A helical protein surface that mixes greasy and charged side chains poses a chemical problem: a binder has to cover the hydrocarbon without leaving polar groups cut off from water and short of partners. The target here, a plasmid stabilization protein from Alphaproteobacteria, has such a surface, and the binder is a nanobody.

The target sequence: MNRIVRSALFKRQLLDITASYRERAGTAIALKFVDQIESSIGFIAATPLACAIYTQLEGKDFRKWGLKDFPVSVFFRLDESGTIILEALYAHRMDIGQRLPKDIE

The starting nanobody: EVKLVESGGGLVQPGGSLRLSCAASGSIDNMFFMGWYRQTPGKQRDLVADIMDSGSTKYGDSVKGRFTISRDNTKNTVYLQMNSLKPEDTAVYYCYGIDSDASLYWGQGTQVTVSS

Co-folded model of the target and the binder:
Amino acid sequence: MNRIVRSALFKRQLLDITASYRERAGTAIALKFVDQIESSIGFIAATPLACAIYTQLEGKDFRKWGLKDFPVSVFFRLDESGTIILEALYAHRMDIGQRLPKDIE
Amino acid sequence: EVKLVESGGGLVQPGGSLRLSCAASGSIDNMFFMGWYRQTPGKQRDLVADIMDSGSTKYGDSVKGRFTISRDNTKNTVYLQMNSLKPEDTAVYYCYGIDSDASLYWGQGTQVTVSS
């Protein structure tokens, strides 16, 4: 089972999106969102290579996993030690191609 | 390990008051989001109230005006003041919280019974 590390950016994005769902859709939806993030992290930890490569940045594969019931995807990489780094969390309508390289600098 | 511990539940007559407390144990410095749900057997669980670290609050329609949520950020503790209690408020009250790492925690629940 791979070790998981949550980046500062991932944590901030997760809190921000959760707060947004609380305000826009109510607390029940916000908690469902957090539960699906935890389930998605569990799947990523068990089978990281089953998640599609989204892009390569600086020679590193960045992989993507989309939530089941929310238009949000987890972006992560596997480092040389086998540790999974959860790098970012983006809504599907954002320009992820432009944002991801800049946000992880 | 972080755990949420509820206290303050009990038996009270209609029209009475109770104050629930929920404290985070462990090494967590702050909770981003804390609140209360309640569960009556055979029914969907029901939002009671929640509060963010910013102080922003939300209340369920059935408790608005009667219940007040507050928090002490220095202790990661949330309080629920329940006034004008009705038999319909009888339920198990569950505390929940989301910490600064966005992990979700639930308490074990505390029984509130409003009965004449």

Nothing was measured in a lab; the structures and all effects on binding are a model's predictions. Residues are numbered sequentially along each chain, not by an antibody scheme. A script picks the changes, and each design is built on and compared with the best so far, called the reference.

At the start, the nanobody's CDR1 loop lies against target L15, A19, R22 and T27, while CDR2 gathers around target R22. CDR3 reaches target K11, L14, L15, L31 and V34, and framework residues meet target T27, A28 and L31.

## Design 1: Reworking CDR2 and CDR3

Q: What happens with D50→T, Y96→S, I98→Y and A102→V?

A: The nanobody is far less likely to bind, by the model. In the reference, D50 forms a salt bridge with target R22 and a hydrogen bond with target T27, while Y96 rests on target T27 and L31. Threonine removes the charge and serine the ring. The variant cannot be placed reliably on the target, so the damage cannot be traced to one change.

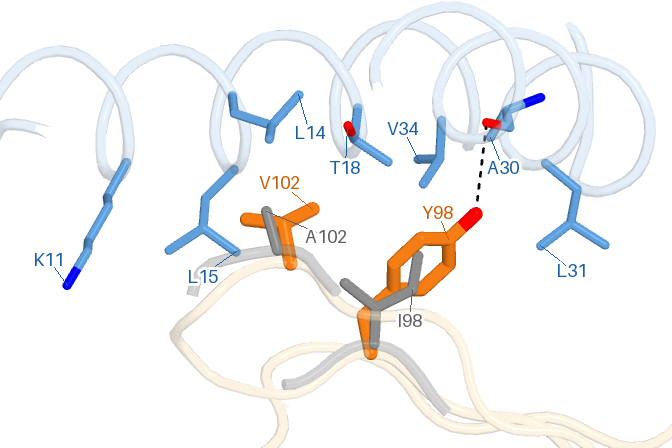
A102→V and I98→Y, with old side chains in gray, new ones in orange, and target residues including L14, L15, L31 and V34 in blue. Dashes in these pictures mark polar contacts in a single prediction; the text counts only contacts that most of the models share.

## Design 2: Branched side chains and an amide

Q: What about S56→N, K58→I, S100→T and A102→V?

A: Together they are predicted to improve binding, and this becomes the reference. In CDR3, A102 reached target L14 and L15; valine also reaches T18 and V34, plausibly filling a hydrophobic hollow. Nearby, T100 only grazes the target, as serine did. In CDR2, N56 preserves the hydrogen bonding to target R22, and I58 stays against that arginine but leaves E23. Binder F33 and I98 settle against target T18 and L31 respectively, while D101 loses its salt bridge to target K11.

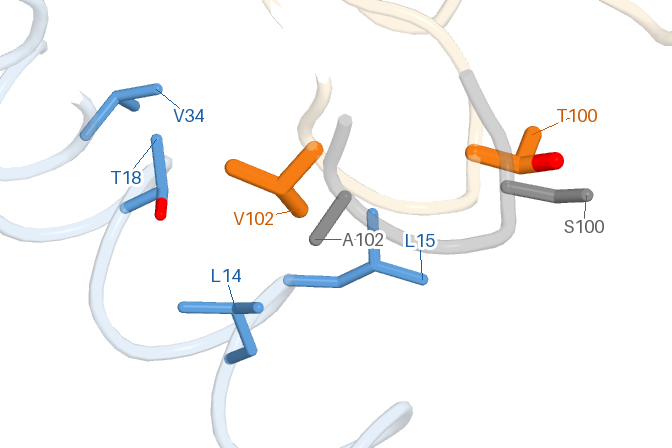
A102→V and S100→T beside target L14, L15, T18 and V34.

## Design 3: Redistributing bulk

Q: How do F32→L, Y96→H, I98→V and S103→F fare?

A: By the model, this design is more likely to bind, and all four changes carry forward into the new reference. S103 only skimmed target E38, whereas F103 lies against target R6, and aromatic rings often pair well with arginine. The smaller L32 still covers target L15 and A19, and H96 still meets target L31, though V98 draws back from it. The new ring may explain the gain, but it is not tested alone.

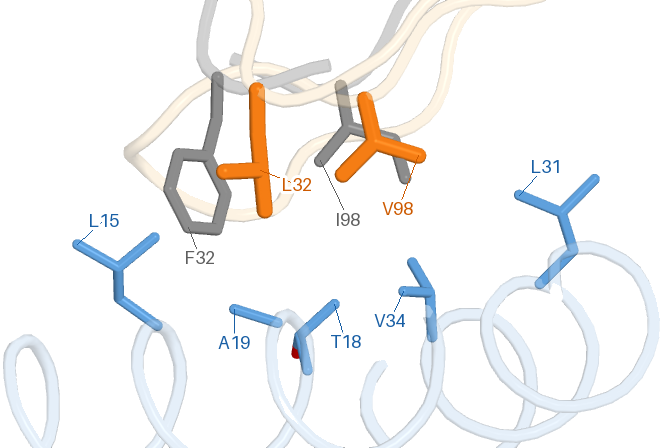
F32→L and I98→V near target L15, T18, A19, L31 and V34.

## Design 4: Rings and leucines

Q: What follows from F33→Y, D50→L, I58→L and V102→F?

A: Binding is predicted to be severely impaired. Leucine cannot replace the salt bridge from D50 to target R22, and phenylalanine may be too large for the space V102 occupies among target L14, L15, T18 and V34. Both are inferences, since the model finds no dependable arrangement for the complex.

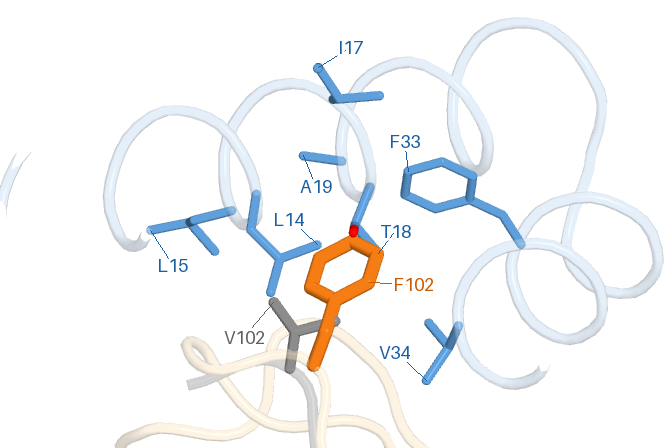
V102→F, overlaid on the reference pose, among target L14, L15, T18 and V34.

## Design 5: Larger and reshaped side chains

Q: Where do I58→F, V98→L, T100→I and L104→Y lead?

A: They lead to a design much less likely to bind, by the model. I100 and Y104 make firmer contact with target L15 and L31 respectively, but F58 loosens against target R22. Unchanged residues also slip: D101 loses its backbone hydrogen bond to target R6, V102 leaves target T18, and W106 leaves target L31. Added bulk may be displacing its neighbors.

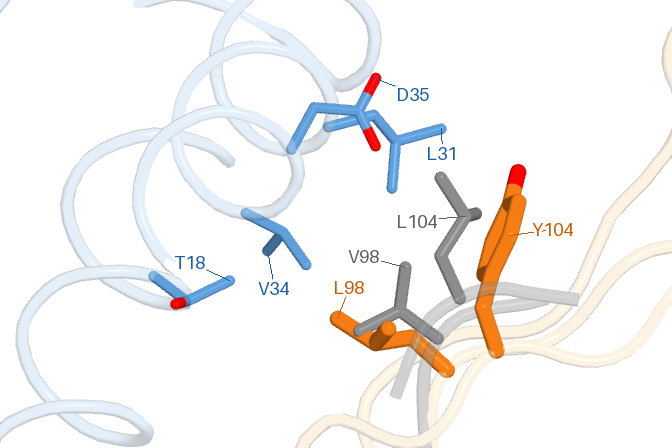
L104→Y and V98→L with target T18, L31, V34 and D35.

## Design 6: Aromatics at 32 and 50

Q: What does the model make of L32→Y, D50→W, I58→L and L104→N?

A: It predicts greatly impaired binding and offers no trustworthy complex. Tryptophan puts a large, uncharged ring where D50 paired with target R22, and tyrosine enlarges the side chain over target A19. The lost charge is a reasonable suspect, though not the only one.

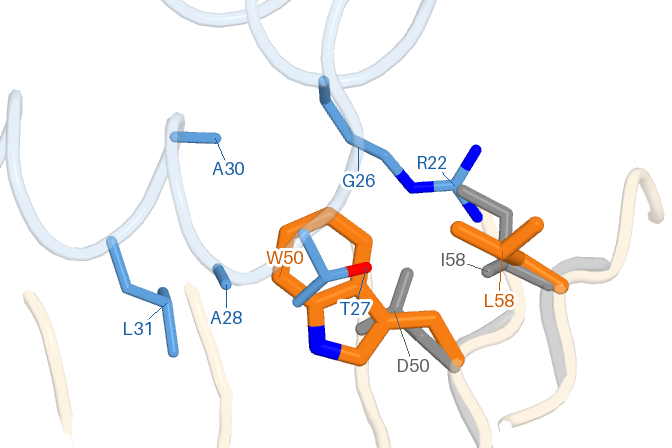
D50→W and I58→L, superimposed on the reference pose, near target R22, G26, T27 and L31.

## Design 7: Trading polar and nonpolar

Q: How does the nanobody respond to L32→I, I51→N, N56→V and L104→M?

A: It becomes far less likely to bind, by the model, and its position on the target is uncertain. Valine cannot supply the side-chain hydrogen bond that N56 made to target R22. I51 hardly met the target, so any harm from asparagine there might come through the nanobody's own fold.

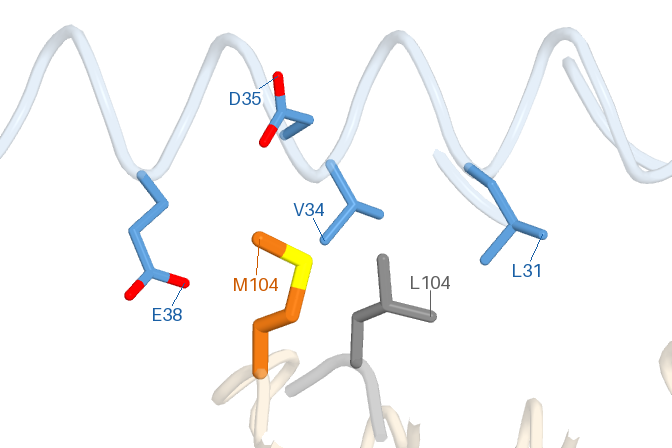
L104→M next to target L31, V34, D35 and E38.

## Design 8: Threonine at 104

Q: What does L104→T do on its own?

A: It is predicted to impair binding sharply. This CDR3 leucine only brushed target L31, V34 and D35; threonine brushes V34 and E38, and binder F33 gains contact with target T27. Such small differences do not explain so large an effect. Leucine may help shape the loop or shield the hydrophobic patch.

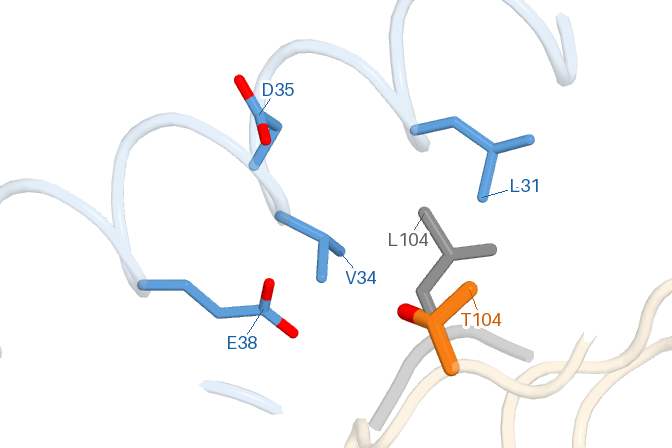
L104→T facing target L31, V34, D35 and E38.

## Design 9: Reworking CDR1 and CDR2

Q: What comes of L32→S, D50→Y, M52→L and I58→L?

A: The model rates binding much less likely and settles on no clear placement. D50, M52 and I58 all touched target R22, so much of that arginine's surroundings changes at once, including its counter-charge. Serine also offers little to cover target L15 and A19.

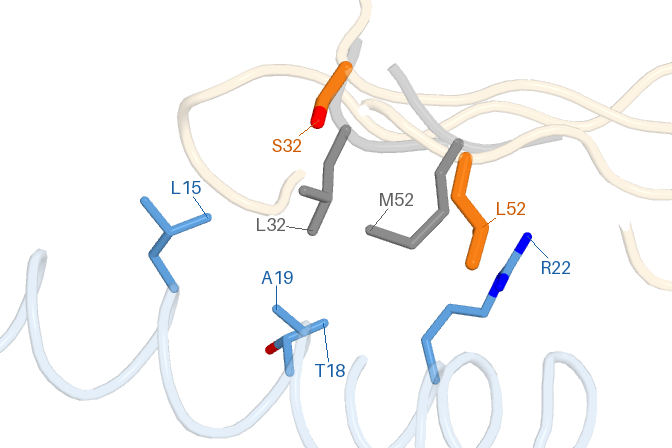
L32→S and M52→L, laid over the reference pose, with target L15, T18, A19 and R22.

## Design 10: Tryptophan at 104

Q: How does L104→W compare with the reference?

A: It is far less likely to bind, by the model. Leucine sat lightly by target L31, V34 and D35, and no credible complex emerges with tryptophan. Since the smaller threonine also fares badly, the position seems to need something close to leucine's size and shape.

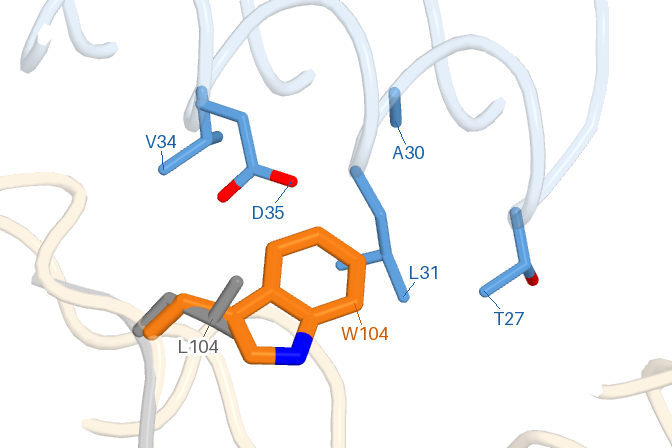
L104→W, placed on the reference pose, near target A30, L31, V34 and D35.

## Design 11: Threonine at 102

Q: What is the effect of V102→T, which swaps a methyl for a hydroxyl?

A: The prediction is strongly impaired binding. Valine nestled among target L14, L15, T18 and V34. Threonine keeps only L14 of these and hydrogen-bonds to target R6, while binder F33 picks up target T18. Because the two side chains are almost the same shape, this suggests that the hollow favors hydrocarbon, and that a new hydrogen bond does not repay the lost packing.

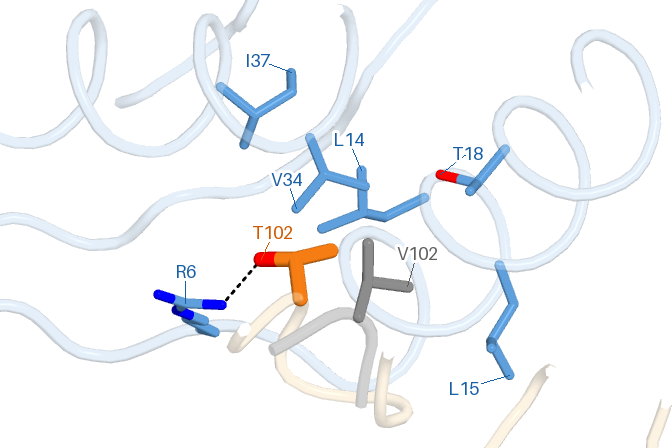
V102→T amid target R6, L14, L15, T18 and V34.

## Design 12: Along CDR2

Q: What happens with M52→W, N56→S, T57→R and I58→G?

A: Binding becomes much less likely, by the model, with no reliable structure to inspect. All four original residues bordered target R22, T57 only faintly. Tryptophan may crowd it, a new arginine may repel it, and glycine removes a side chain that lay against it. Serine at 56 is a weaker suspect, having hydrogen-bonded to it in the starting design.

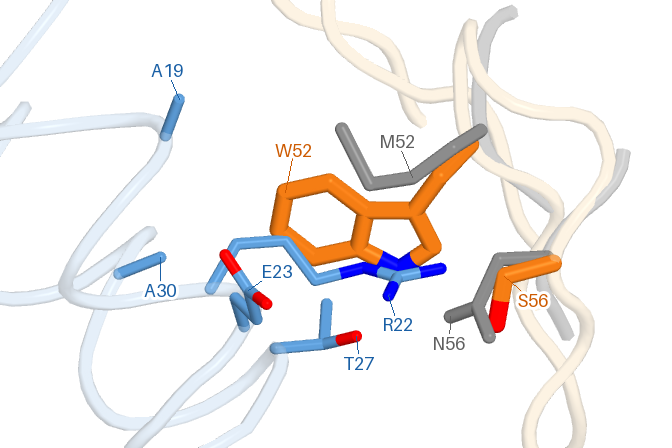
M52→W and N56→S, overlaid on the reference pose, beside target A19, R22, E23 and T27.

## Design 13: Close chemical relatives

Q: How do D50→N, I51→V, I58→L and F103→Y play out?

A: They are predicted to impair binding badly, and the nanobody shifts on the target. N50 lies against target L31, without aspartate's bonds to R22 and T27. L58 moves from target R22 to T27 and A28, and L32 comes off target L15 and A19, although Y103 stays on target R6. Asparagine is nearly aspartate's shape but neutral, which hints that the charge holds the nanobody in register.

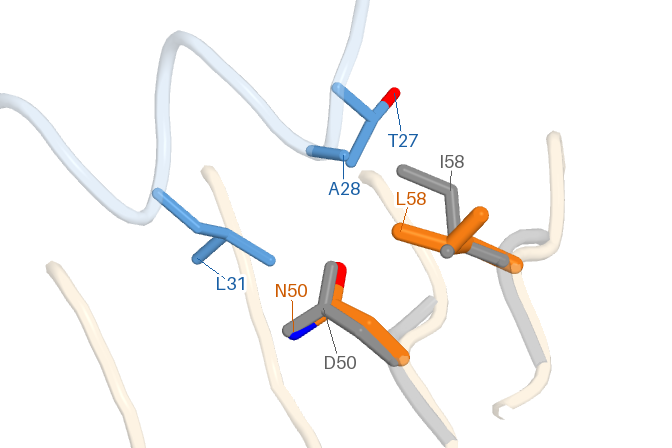
I58→L and D50→N, with the old binder laid onto the new pose, near target T27, A28 and L31.

## Design 14: Moving charges

Q: What about L32→R, D50→S, I58→W and L104→V?

A: By the model, this nanobody is far less likely to bind. Arginine brings charge to where L32 covered the nonpolar target L15 and A19, and serine removes the charge opposite target R22. Either could hurt, as could replacing L104, but the complex is too uncertain to tell.

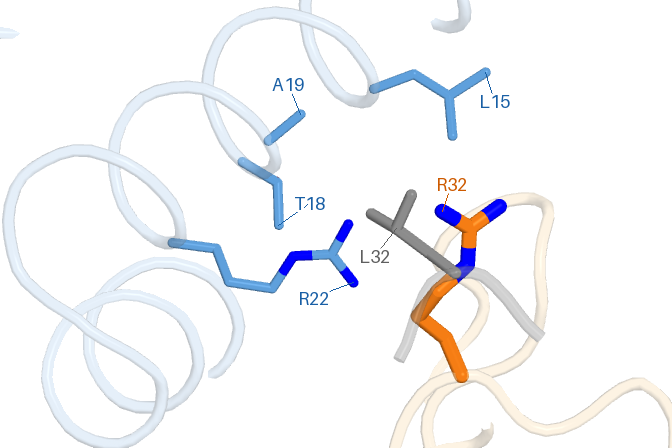
L32→R alongside target L15, T18, A19 and R22.

## Design 15: Across the three loops

Q: Where do F33→M, I58→E, T100→I and L104→N leave the design?

A: They leave predicted binding heavily impaired. E58 gains a salt bridge to target R22 and hydrogen bonds to target T27. However, M33 only skims target R22 and L31, where phenylalanine sat firmly, and N104 has no lasting contact. Binder L32 and W106 lose target A19 and L31 respectively, and N56 loses its backbone hydrogen bond to target R22. The losses appear to outweigh the new polar bonds.

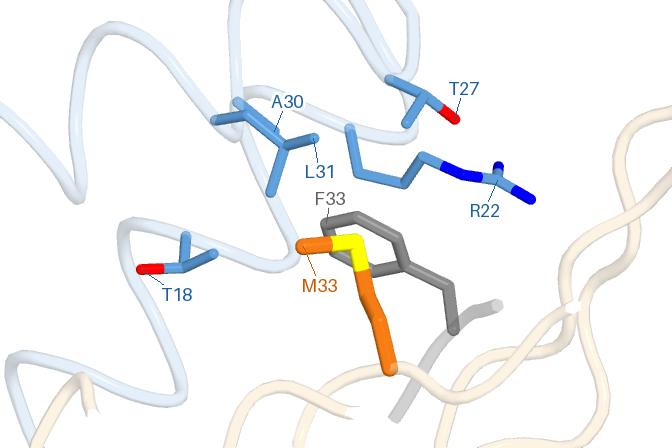
F33→M with target T18, R22, T27, A30 and L31.

## Design 16: Leucine at 98

Q: What does V98→L do by itself?

A: The model finds it much less likely to bind. Valine lightly touched target L31 and V34; leucine presses on V34, and binder F33 gains target T27, so the contacts do not explain the drop. Valine and the original isoleucine both branch next to the backbone, and that shape may support CDR3.

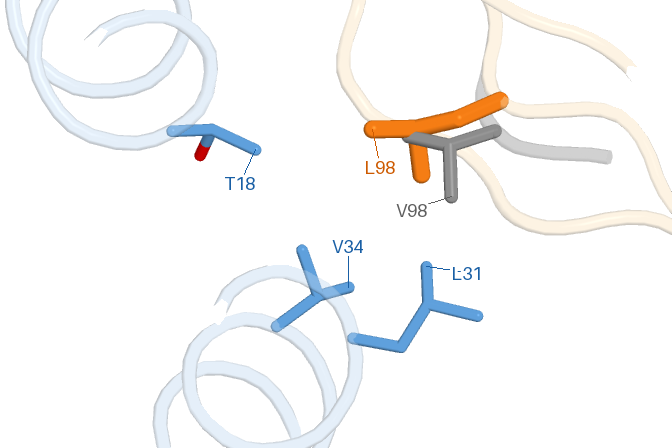
V98→L close to target T18, L31 and V34.

## Design 17: A proline and a relocated acid

Q: What results from F33→P, D50→N, T100→V and V102→E?

A: A large impairment of binding is predicted, and no convincing complex forms. Proline removes the ring that spanned target R22 and L31, and asparagine gives up the salt bridge to R22. Glutamate would put a charge into the hollow by target L14 and V34, where even threonine fares poorly.

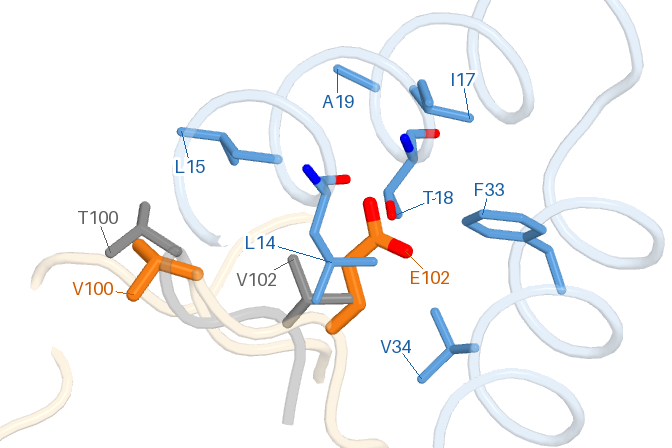
V102→E and T100→V, superimposed on the reference pose, by target L14, L15, T18 and V34.

## Design 18: Glutamate at 58

Q: What does I58→E do on its own?

A: It is predicted to improve binding, and this design becomes the reference. Isoleucine leaned on target R22. Glutamate instead lies against target G26 and hydrogen-bonds to the backbone and side chain of target T27, while D50 gains a backbone hydrogen bond to target R22. Target T27 begins a helix, where exposed backbone amides suit a carboxylate. The companion changes in design 15 apparently masked this benefit.

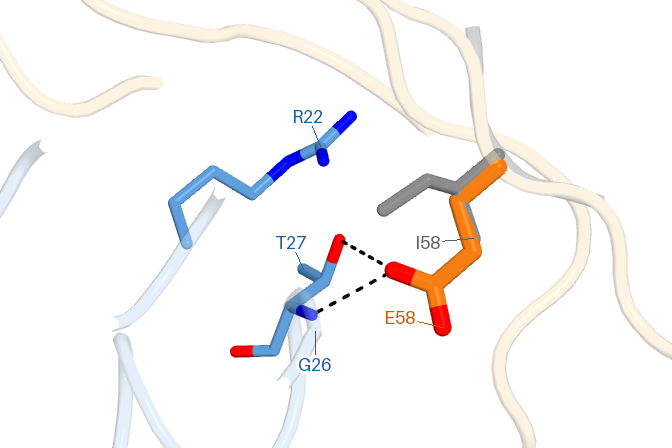
I58→E beside target R22, G26 and T27.

## Design 19: CDR1 and a charge reversal

Q: How do I28→D, D29→L, L32→F and E58→K fare?

A: The result is far less likely to bind, by the model. K58 rests on target R22, giving up glutamate's hydrogen bonds to target T27, and D50 loses its backbone bond to R22. F32 keeps target L15 and T18 but not A19. Binder positions 28 and 29 make no sustained contact before or after. Reversing the charge at 58 is a plausible cause, though it is not isolated here.

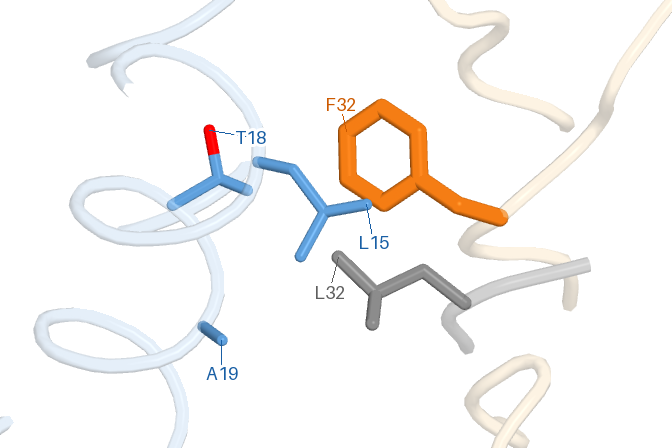
L32→F against target L15, T18 and A19.

## What this target wants

The best design overall is design 18, which the model finds far more likely to bind than the start, with a confidently predicted interface. It carries F32→L, S56→N, K58→E, Y96→H, I98→V, S100→T, A102→V and S103→F.

Its sequence: EVKLVESGGGLVQPGGSLRLSCAASGSIDNMLFMGWYRQTPGKQRDLVADIMDSGNTEYGDSVKGRFTISRDNTKNTVYLQMNSLKPEDTAVYYCHGVDTDVFLYWGQGTQVTVSS

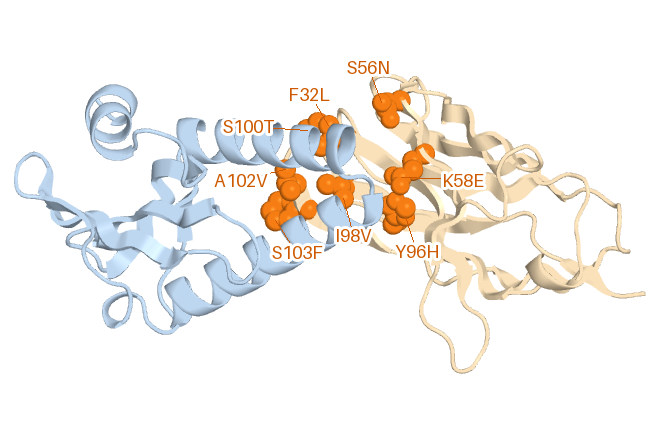
The whole final complex, with the target in pale blue, the binder in pale orange, and side chains that differ from the start as orange spheres.

On the polar side of the site, the predictions favor acids and hydrogen-bonding groups in CDR2: D50 to pair with target R22, N56 to hydrogen-bond to it, and E58 to meet the helix start at target T27. Binder F33 and M52 flank the arginine with nonpolar surface. Every design that replaces D50 does far worse, although none changes it alone.

On the greasy side, they favor modest, well-fitted hydrophobic side chains: V102 among target L14, L15, T18 and V34, and L32 over target L15, T18 and A19. Binder F33, Y37, H96, L104 and W106 surround target L31, while F103 and the backbone of D101 engage target R6.

The predictions argue against removing the charge at binder position 50 or reversing it at 58, and against polarity or a large ring at 102. They also favor keeping V98 and L104, where even lightly touching side chains are costly to replace.